Designing a nanobody against a DUF4102 domain-containing protein

The target was a DUF4102 domain-containing protein from Orbaceae, possibly just one domain of the full protein. The site on it took in the N-terminal tail, several strands with their neighbouring loops, and one side of a helix, a surface mixing basic side chains with nonpolar ones.

Target sequence: MARKTHPLTDTQIKAAKPRDKDYSLFDGGGMYLLVKSNNSKIWRFKYTRPYAKKGALISFGSYPEVSLQQARKQRDEARGLIKQGVDPQEHKTEQEQRKHDEITITLKR

The binder was a nanobody of 120 residues, with three binding loops, CDR1, CDR2 and CDR3.

Starting sequence: QVQLQESGGGLVQPGGSLRLSCTASESFFFINIMGWYRQISGKERELVARINIFTGDTDYSDSVKGRFTITRDNTKNTVYLQMNSLKRGDTAVYYCNADYDDDDGEKEIWGQGTQVTVSS

Co-folded model of the target and the binder:
């Protein structure tokens, strides 16, 4: 495996085939595509938590439902949050809870 | 911030074996690829072997294929280079290298180097 010096292309992602073991294609800036042996392709982002100074991992969803460009947008948003001292995983959890609460309120009869 | 510590170099006769170790000062969480490079005196540093920390996939230079084996122990934050059937041409300083990648970007980390001398 050659050391990656350039960001991924759609061609590389489409050509990626499953192997006997999971493997990763690195885009940089903490983001990579996990290619699972069952041919699932999952966007992952590894970062340092702003307050705890400990490594963390968040998923941006699956390829192709989440495109390379959409995944990069999520990475850039997460990096912006980290720069502001906001943990992207905690932020995402709070947003999911707010959406759940809004749906529950809307469905109230 | 991550530091790499090599060990296991030394003097060996042709046909002999050595095992190099490289330990990272932190867990492998942010490390994508680790490997070994060597610098033969008067020459530029060249790839010897590397391993993908997630998958275990390996890559070897043609000059060492079949003789050298890179492995990893993620629980010890360590990679190993088993060097068998050593030749005088394998005499070099061996450097551990890591591809570190986090939210600030991708960067290379180098060890201090360990001397391997193959002499009759």
């Amino acid at each position: 495996m050659a050391r990656k010096t350039h960001p991924l292309t759609d061609t590389q992602i489409k050509a990626a085939k499953p192997r006997d073991k999971d493997y990763s294609l690195f885009d940089g800036g903490g983001m990579y595509l996990l290619v699972k042996s069952n041919n699932s392709k999952i966007w992952r982002f590894k970062y340092t938590r702003p307050y705890a100074k400990k490594g963390a991992l968040i998923s941006f969803g699956s390829y192709p439902e989440v495109s390379l460009q959409q995944a990069r947008k999520q990475r850039d948003e997460a990096r912006g949050l980290i720069k502001q001292g906001v943990d992207p995983q905690e932020h995402k959890t709070e947003q999911e809870q707010r959406k759940h609460d809004e749906i529950t309120i809307t469905l109230k009869r | 911030q991550v530091q790499l510590q090599e060990s296991g170099g030394g003097l060996v006769q042709p046909g002999g074996s050595l095992r190099l170790s490289c330990t990272a000062s932190e867990s492998f969480f942010f490390i994508n690829i680790m490997g070994w490079y060597r610098q033969i005196s008067g020459k530029e540093r060249e790839l010897v072997a590397r391993i993908n920390i997630f998958t275990g996939d390996t890559d070897y230079s043609d000059s060492v294929k079949g003789r050298f084996t890179i492995t990893r122990d993620n629980t010890k934050n360590t990679v190993y280079l088993q060097m068998n059937s050593l030749k005088r041409g394998d005499t070099a300083v061996y450097y551990c290298n890591a591809d570190y990648d986090d939210d600030d970007g991708e960067k290379e980390i180098w060890g201090q180097g360990t001397q391997v001398t193959v002499s009759s």

Residues were numbered sequentially along each chain, without an antibody numbering scheme. Every structure and every effect on binding came from computer prediction, and none was measured. A script chose the swaps and made each design from the running best, which at first was the starting nanobody.

The first design carried N97→T in CDR3, where the asparagine had no consistent contact with the target. If this swap was made, the prediction ran, the binder would bind about equally well. The threonine only grazed target R3, although binder D101 now lay against target G28 and binder E108 against target R3. The position was probably too peripheral for this small change to matter, and the swap was not kept.

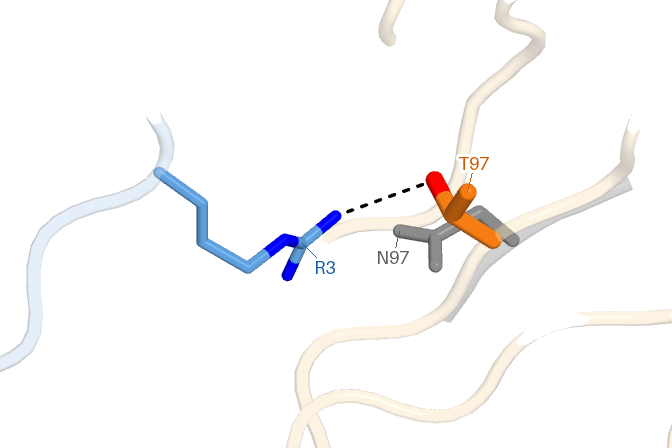
N97→T beside target R3, with the old side chain in gray, the new one in orange and target residues in blue. Here and below, any dashes link polar atoms that lie close in one sampled model; some don't hold up in repeat predictions, and the text doesn't count them.

Next came E106→P, also in CDR3, replacing a glutamate that formed a salt bridge with target K4. The predicted binding outcome, with the running best as the point of comparison, was a large gain. The proline rested on target T5, and CDR1 gained contacts: hydrogen bonds from N32 to target T5 and from the F29 backbone to target K46, and packing of I33 against target R3. Proline restricts the backbone, so it may have held CDR3 in a shape that helped the whole binder settle. This design became the running best.

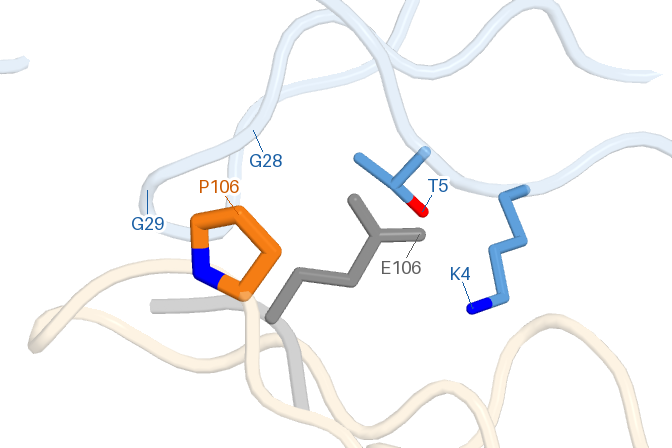
E106→P with target K4, T5, G28 and G29.

In CDR1, F30→T replaced a ring that lay across target K46, Y47, T48 and G55. Seemingly, the variant's computed affinity was far lower than that of the running best. The model could no longer place the binder with confidence. Threonine was probably too small to cover this stretch of strand, and F30 stayed.

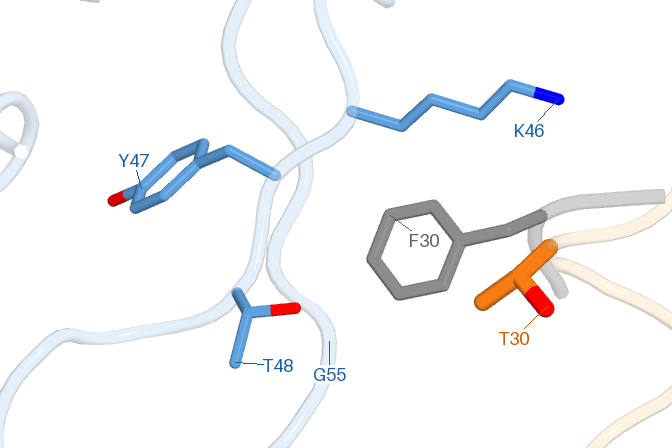
F30→T, laid onto the earlier pose, with target K46, Y47, T48 and G55.

The swap D102→S altered a CDR3 residue whose backbone hydrogen-bonded to the backbone of target G30. Once it was in the sequence, predicted affinity was much lower, and no reliable pose emerged. The contacts did not explain this, since serine has the same backbone groups. The aspartate may have shaped the loop or complemented the basic site, and it was retained.

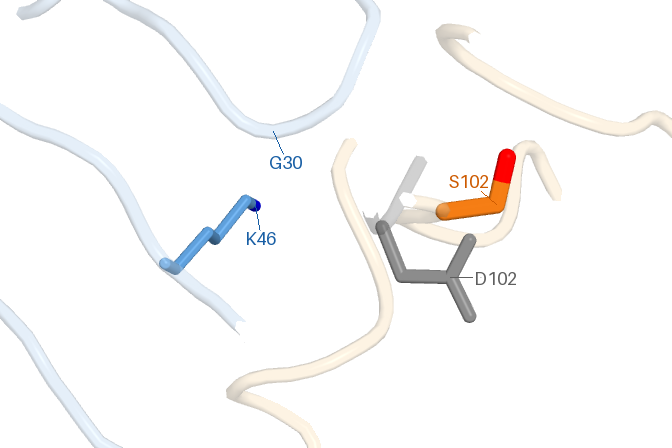
D102→S, laid onto the earlier pose, with target G30 and K46.

One design combined I33→S in CDR1 with D57→I in CDR2. I33 had packed against target A2 and R3, while D57 had touched target M1, hydrogen-bonded to its backbone and formed a salt bridge with target R19. Set against the running best, the pair was predicted to bind worse. S33 only brushed target R3, and I57 hardly reached target A2 and R19. Binder F54 gained contact with target F26, but binder R50 lost its hydrogen bond to target A2. A looser hold on the tail was the likely cost, though neither swap could be blamed alone. Both were dropped.

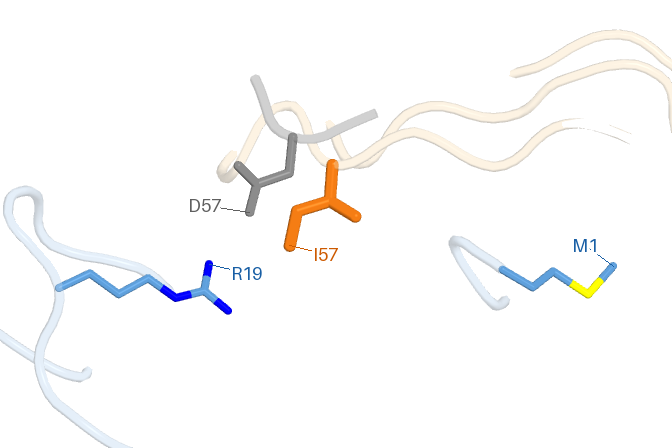
D57→I with target M1 and R19.

Back in CDR3, D103→I replaced an aspartate that sat against target F45, Y47 and I82 and hydrogen-bonded to the backbone of target T48. The binder bearing it was predicted to stick to the target better than the running best. The isoleucine packed against target F45, R79 and I82 and kept a backbone hydrogen bond to R79. Binder D104 gained a salt bridge with target R79 and binder D59 a hydrogen bond to target A2, while binder F30 left target G55. Burying a carboxylate among nonpolar groups is costly, so a hydrocarbon side chain probably suited this patch better. The design became the running best.

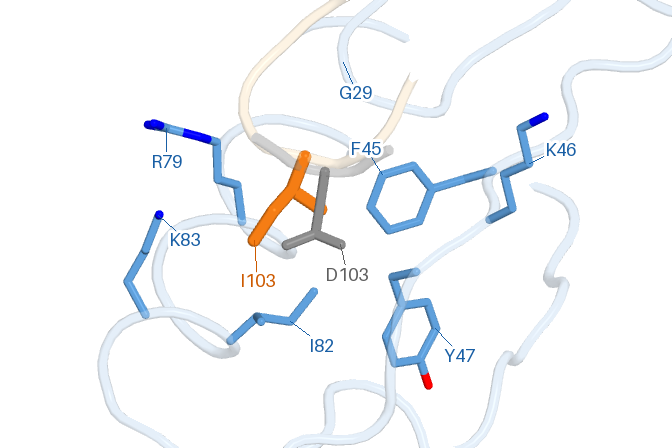
D103→I with target F45, Y47, R79, I82 and K83.

I33→N and D57→Y were then made together. The isoleucine had lain against target A2 and R3, and the aspartate had touched and hydrogen-bonded to target M1. If both swaps were made, the binder was expected to bind far worse. No dependable pose remained. As in the earlier pair, a polar residue had replaced I33, which hinted that its nonpolar contact mattered, but the effect of position 57 could not be separated. Neither swap was kept.

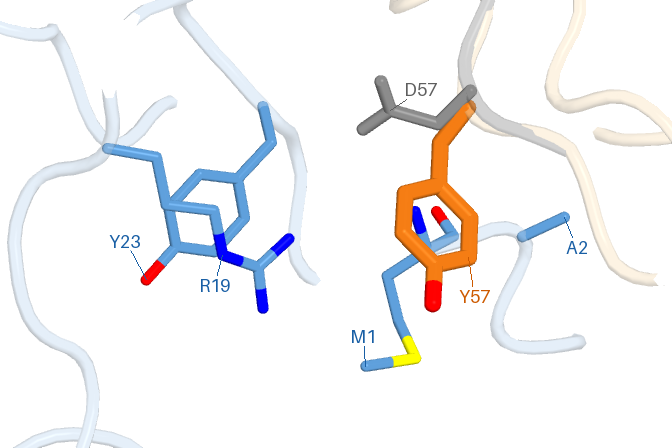
D57→Y, laid onto the earlier pose, with target M1, A2, R19 and Y23.

F29→Y added a hydroxyl to a CDR1 ring that packed against target K46, G55 and A56, with its backbone hydrogen-bonded to K46. Relative to the running best, the computed binding outcome was a heavy loss. The binder's placement became uncertain. The ring's fit may have been too exact to accept an extra polar group, and the phenylalanine stayed.

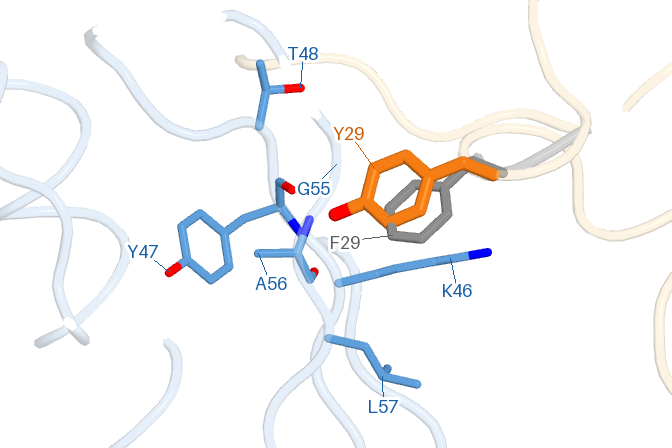
F29→Y, laid onto the earlier pose, with target K46, G55, A56 and L57.

In CDR2, D59→F replaced an aspartate that touched target A2 and hydrogen-bonded to its backbone. The variant's modelled affinity appeared about the same as that of the running best. The ring made only glancing contact with target A2. Binder R50 and N52 both lost contact with that residue, R50 moving onto target K4. The tail seemed able to accommodate this rearrangement at little cost, but with no clear benefit the swap was left behind.

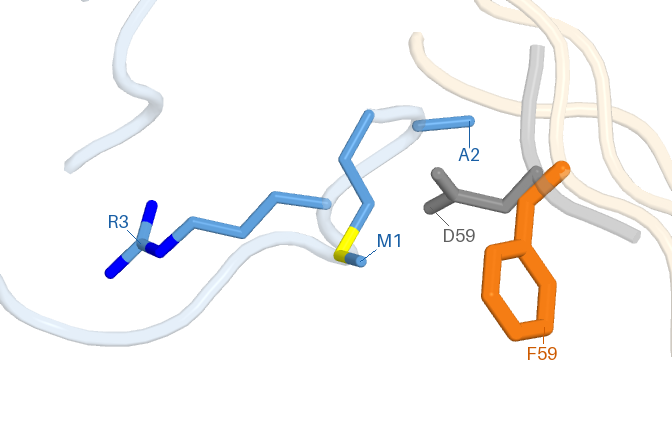
D59→F with target M1, A2 and R3.

Another design paired N52→D in CDR2 with D99→G in CDR3. N52 had touched target A2, and D99 had packed against target K4 and T5, hydrogen-bonding to both the side chain and backbone of T5. With these swaps in the sequence, predicted affinity was far lower, and the model found no convincing complex. Glycine could supply no side-chain bonds to target T5 and may have loosened the loop, although the new charge at 52 could also have contributed. Both were discarded.

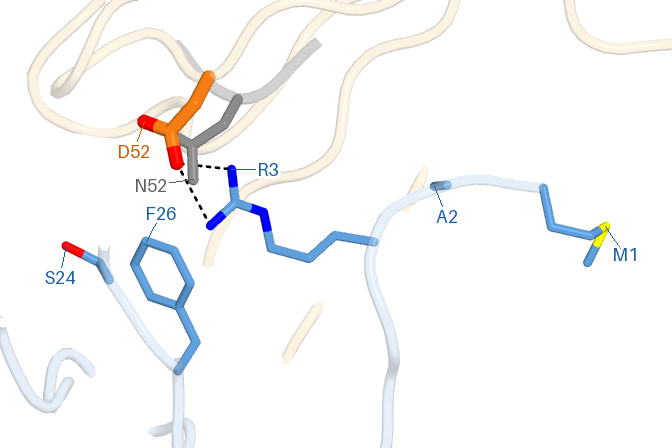
N52→D with target M1, A2, R3, S24 and F26.

F30→N returned to the CDR1 ring, which now lay on target K46, Y47 and T48. The comparison with the running best gave a prediction of much worse binding, with no trustworthy pose. Two small polar replacements had now fared alike, suggesting that this surface needed a broad nonpolar face. F30 again stayed.

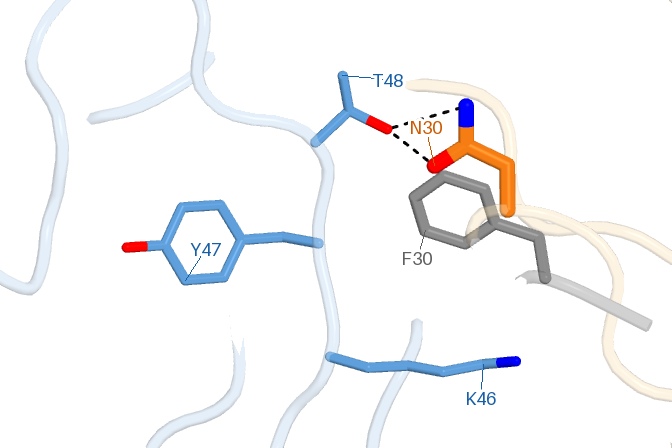
F30→N with target K46, Y47 and T48.

P106→R replaced the CDR3 proline resting on target T5. In the model, the binder bearing arginine stuck to the target less well than the running best. The arginine hydrogen-bonded to target T5 and packed against T5 and G28, but binder N32 lost its bond to T5 and binder I33 lost target A2 and R3. This largely reversed the CDR1 gains that had come with proline, supporting the idea that loop shape mattered more here than direct contacts. The proline was kept.

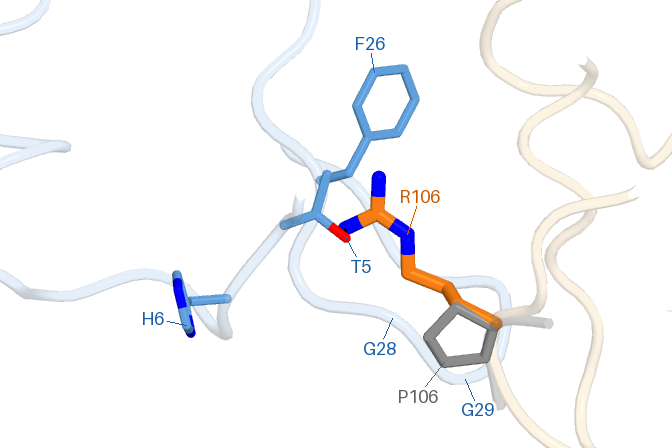
P106→R with target T5, F26, G28 and G29.

Two CDR2 swaps, T55→H and D57→W, came together. T55 had packed against target Y23, and D57 had touched target M1 and hydrogen-bonded to its backbone. If both were made, the binder was predicted to bind better. H55 packed along target D22, Y23 and S24 and made hydrogen bonds with K21, D22 and S24. W57 spread over target M1, R19, K21 and Y23 and hydrogen-bonded to the backbone of target D22. Binder D104 lost its salt bridge with target R79. Both rings offer a flat face and a polar nitrogen, which plausibly suited this partly polar surface, though their separate shares were unknown. The pair entered the running best.

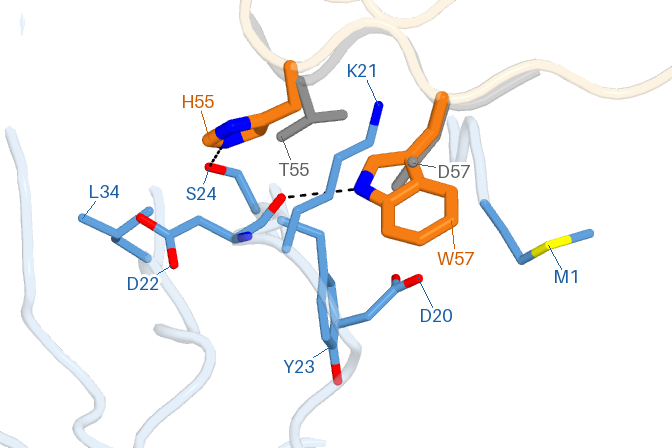
T55→H and D57→W with target M1, K21, D22, Y23 and S24.

D101→K reversed the charge of a CDR3 residue that lay against target T5, G28 and G29 and hydrogen-bonded to the backbone of G29 and G30. Against the running best, the expected binding outcome was a large loss. No pose was predicted with confidence. A carboxylate can accept hydrogen bonds from the backbone amides of a glycine-rich turn, whereas a lysine amine cannot, which probably explained the result. D101 remained.

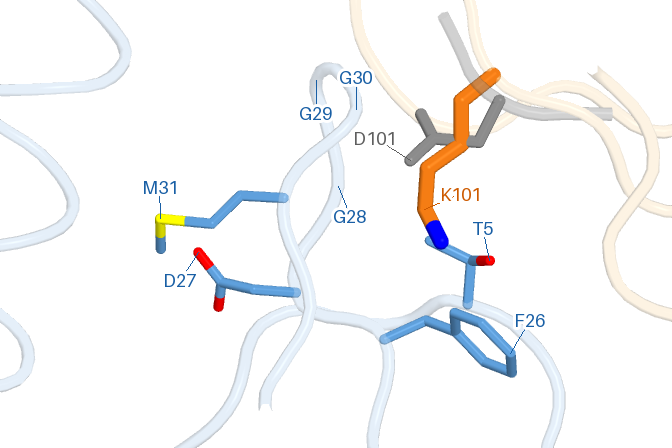
D101→K, laid onto the earlier pose, with target T5, G28, G29 and G30.

Further along CDR3, E108→P replaced a glutamate that formed a salt bridge with target K4. This variant's predicted affinity came out far lower than that of the running best. The proline still touched target K4, but binder I33 lost target A2 and R3. Binder R50 lost its hydrogen bond to target A2 and came close to the like charge of target R3. New contacts from binder Y37 to target A2 and binder H55 to target S24 did not compensate. The lost charge pair or the altered backbone may have displaced the tail, and the swap was dropped.

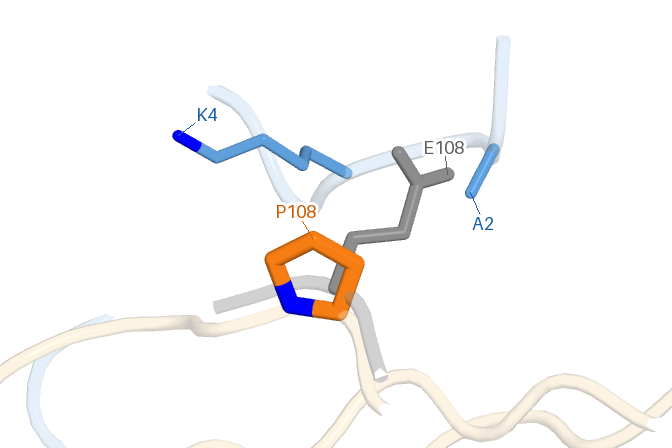
E108→P with target A2 and K4.

R50→K in CDR2 was combined with D104→P in CDR3. R50 had packed against target A2 and hydrogen-bonded to its backbone, and D104 had formed a salt bridge with target K83. Once both were in place, computed affinity was much lower, and the binding pose was unresolved. Lysine offers fewer hydrogen-bonding options than arginine, while proline removed a charge and constrained the loop. Either could have been responsible, and neither was carried forward.

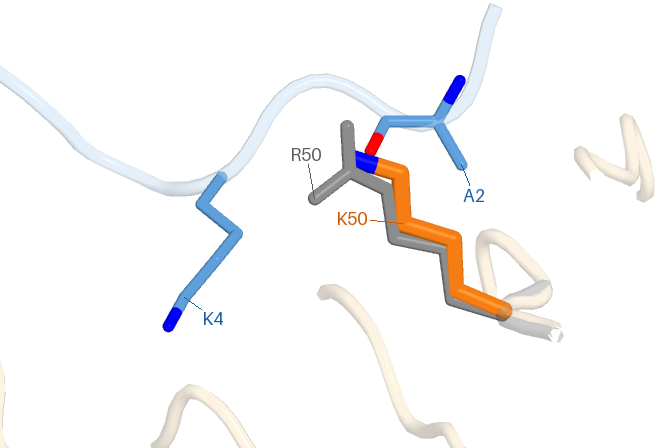
R50→K, laid onto the earlier pose, with target A2 and K4.

F29→A removed the CDR1 ring that packed against target K46, G55 and A56. Compared with the running best, predicted binding was far worse, and the model could not settle on a pose. Since tyrosine had fared similarly, the site seemed to need both the bulk of phenylalanine and its nonpolar edge. F29 stayed.

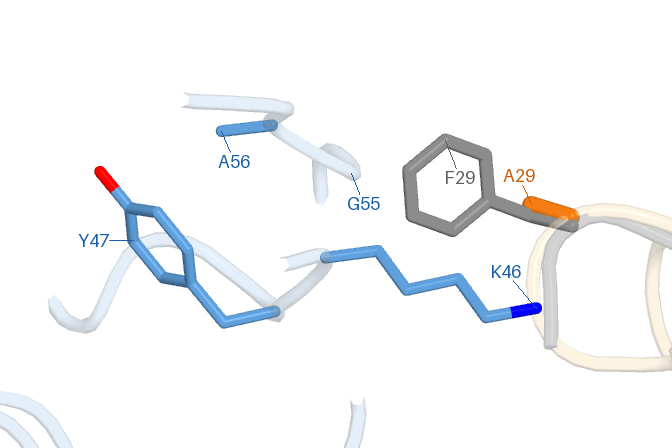
F29→A, laid onto the earlier pose, with target K46, Y47, G55 and A56.

I103→K and P106→Q changed two CDR3 residues at once. I103 had packed against target F45, R79, I82 and K83, and P106 against target T5. The binder bearing both was expected to stick far less well than the running best, and it had no credible pose. Lysine would have put a positive charge in a nonpolar patch flanked by basic residues, and glutamine lacked proline's rigidity. Their effects could not be separated, and both were discarded.

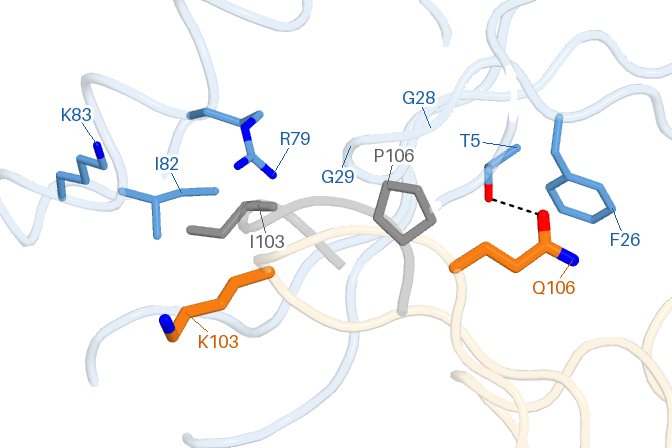
I103→K and P106→Q with target T5, R79, I82 and K83.

The best design overall carried E106→P, D103→I, T55→H and D57→W. It was predicted to bind far better than the starting nanobody, with a confidently modelled interface.

Final sequence: QVQLQESGGGLVQPGGSLRLSCTASESFFFINIMGWYRQISGKERELVARINIFHGWTDYSDSVKGRFTITRDNTKNTVYLQMNSLKRGDTAVYYCNADYDDIDGPKEIWGQGTQVTVSS

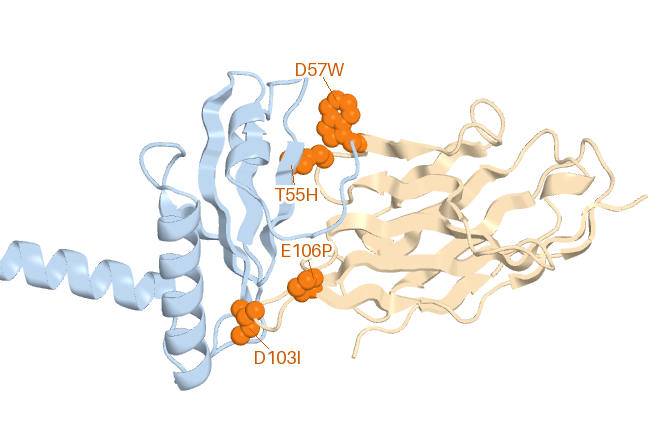
The whole final complex, with the target in pale blue, the binder in pale orange and the side chains that differ from the start as orange spheres.

For this target, the predictions favored phenylalanines at binder positions 29 and 30, covering the surface around target K46, and a nonpolar side chain at 103, against target F45 and I82. They favored proline at 106, aspartate at 101 and 102 by the target's glycine-rich turn, and glutamate at 108 opposite target K4. Histidine at 55 and tryptophan at 57 were favored as a pair, around target Y23. Binder I33, R50 and D99 held the target's tail and D104 paired with target K83; these looked worth keeping, though they were only ever changed in paired swaps. Positions 59 and 97 each tolerated the one replacement tried.

The predictions argued against shrinking either CDR1 phenylalanine or adding a hydroxyl at 29, against positive charge at 101, and probably against any charge at 103. Proline, helpful at 106, was disfavored at 108. Above all, they warned against swaps that disturbed the hold on the target's N-terminal tail at several points, even when the new residue made contacts of its own.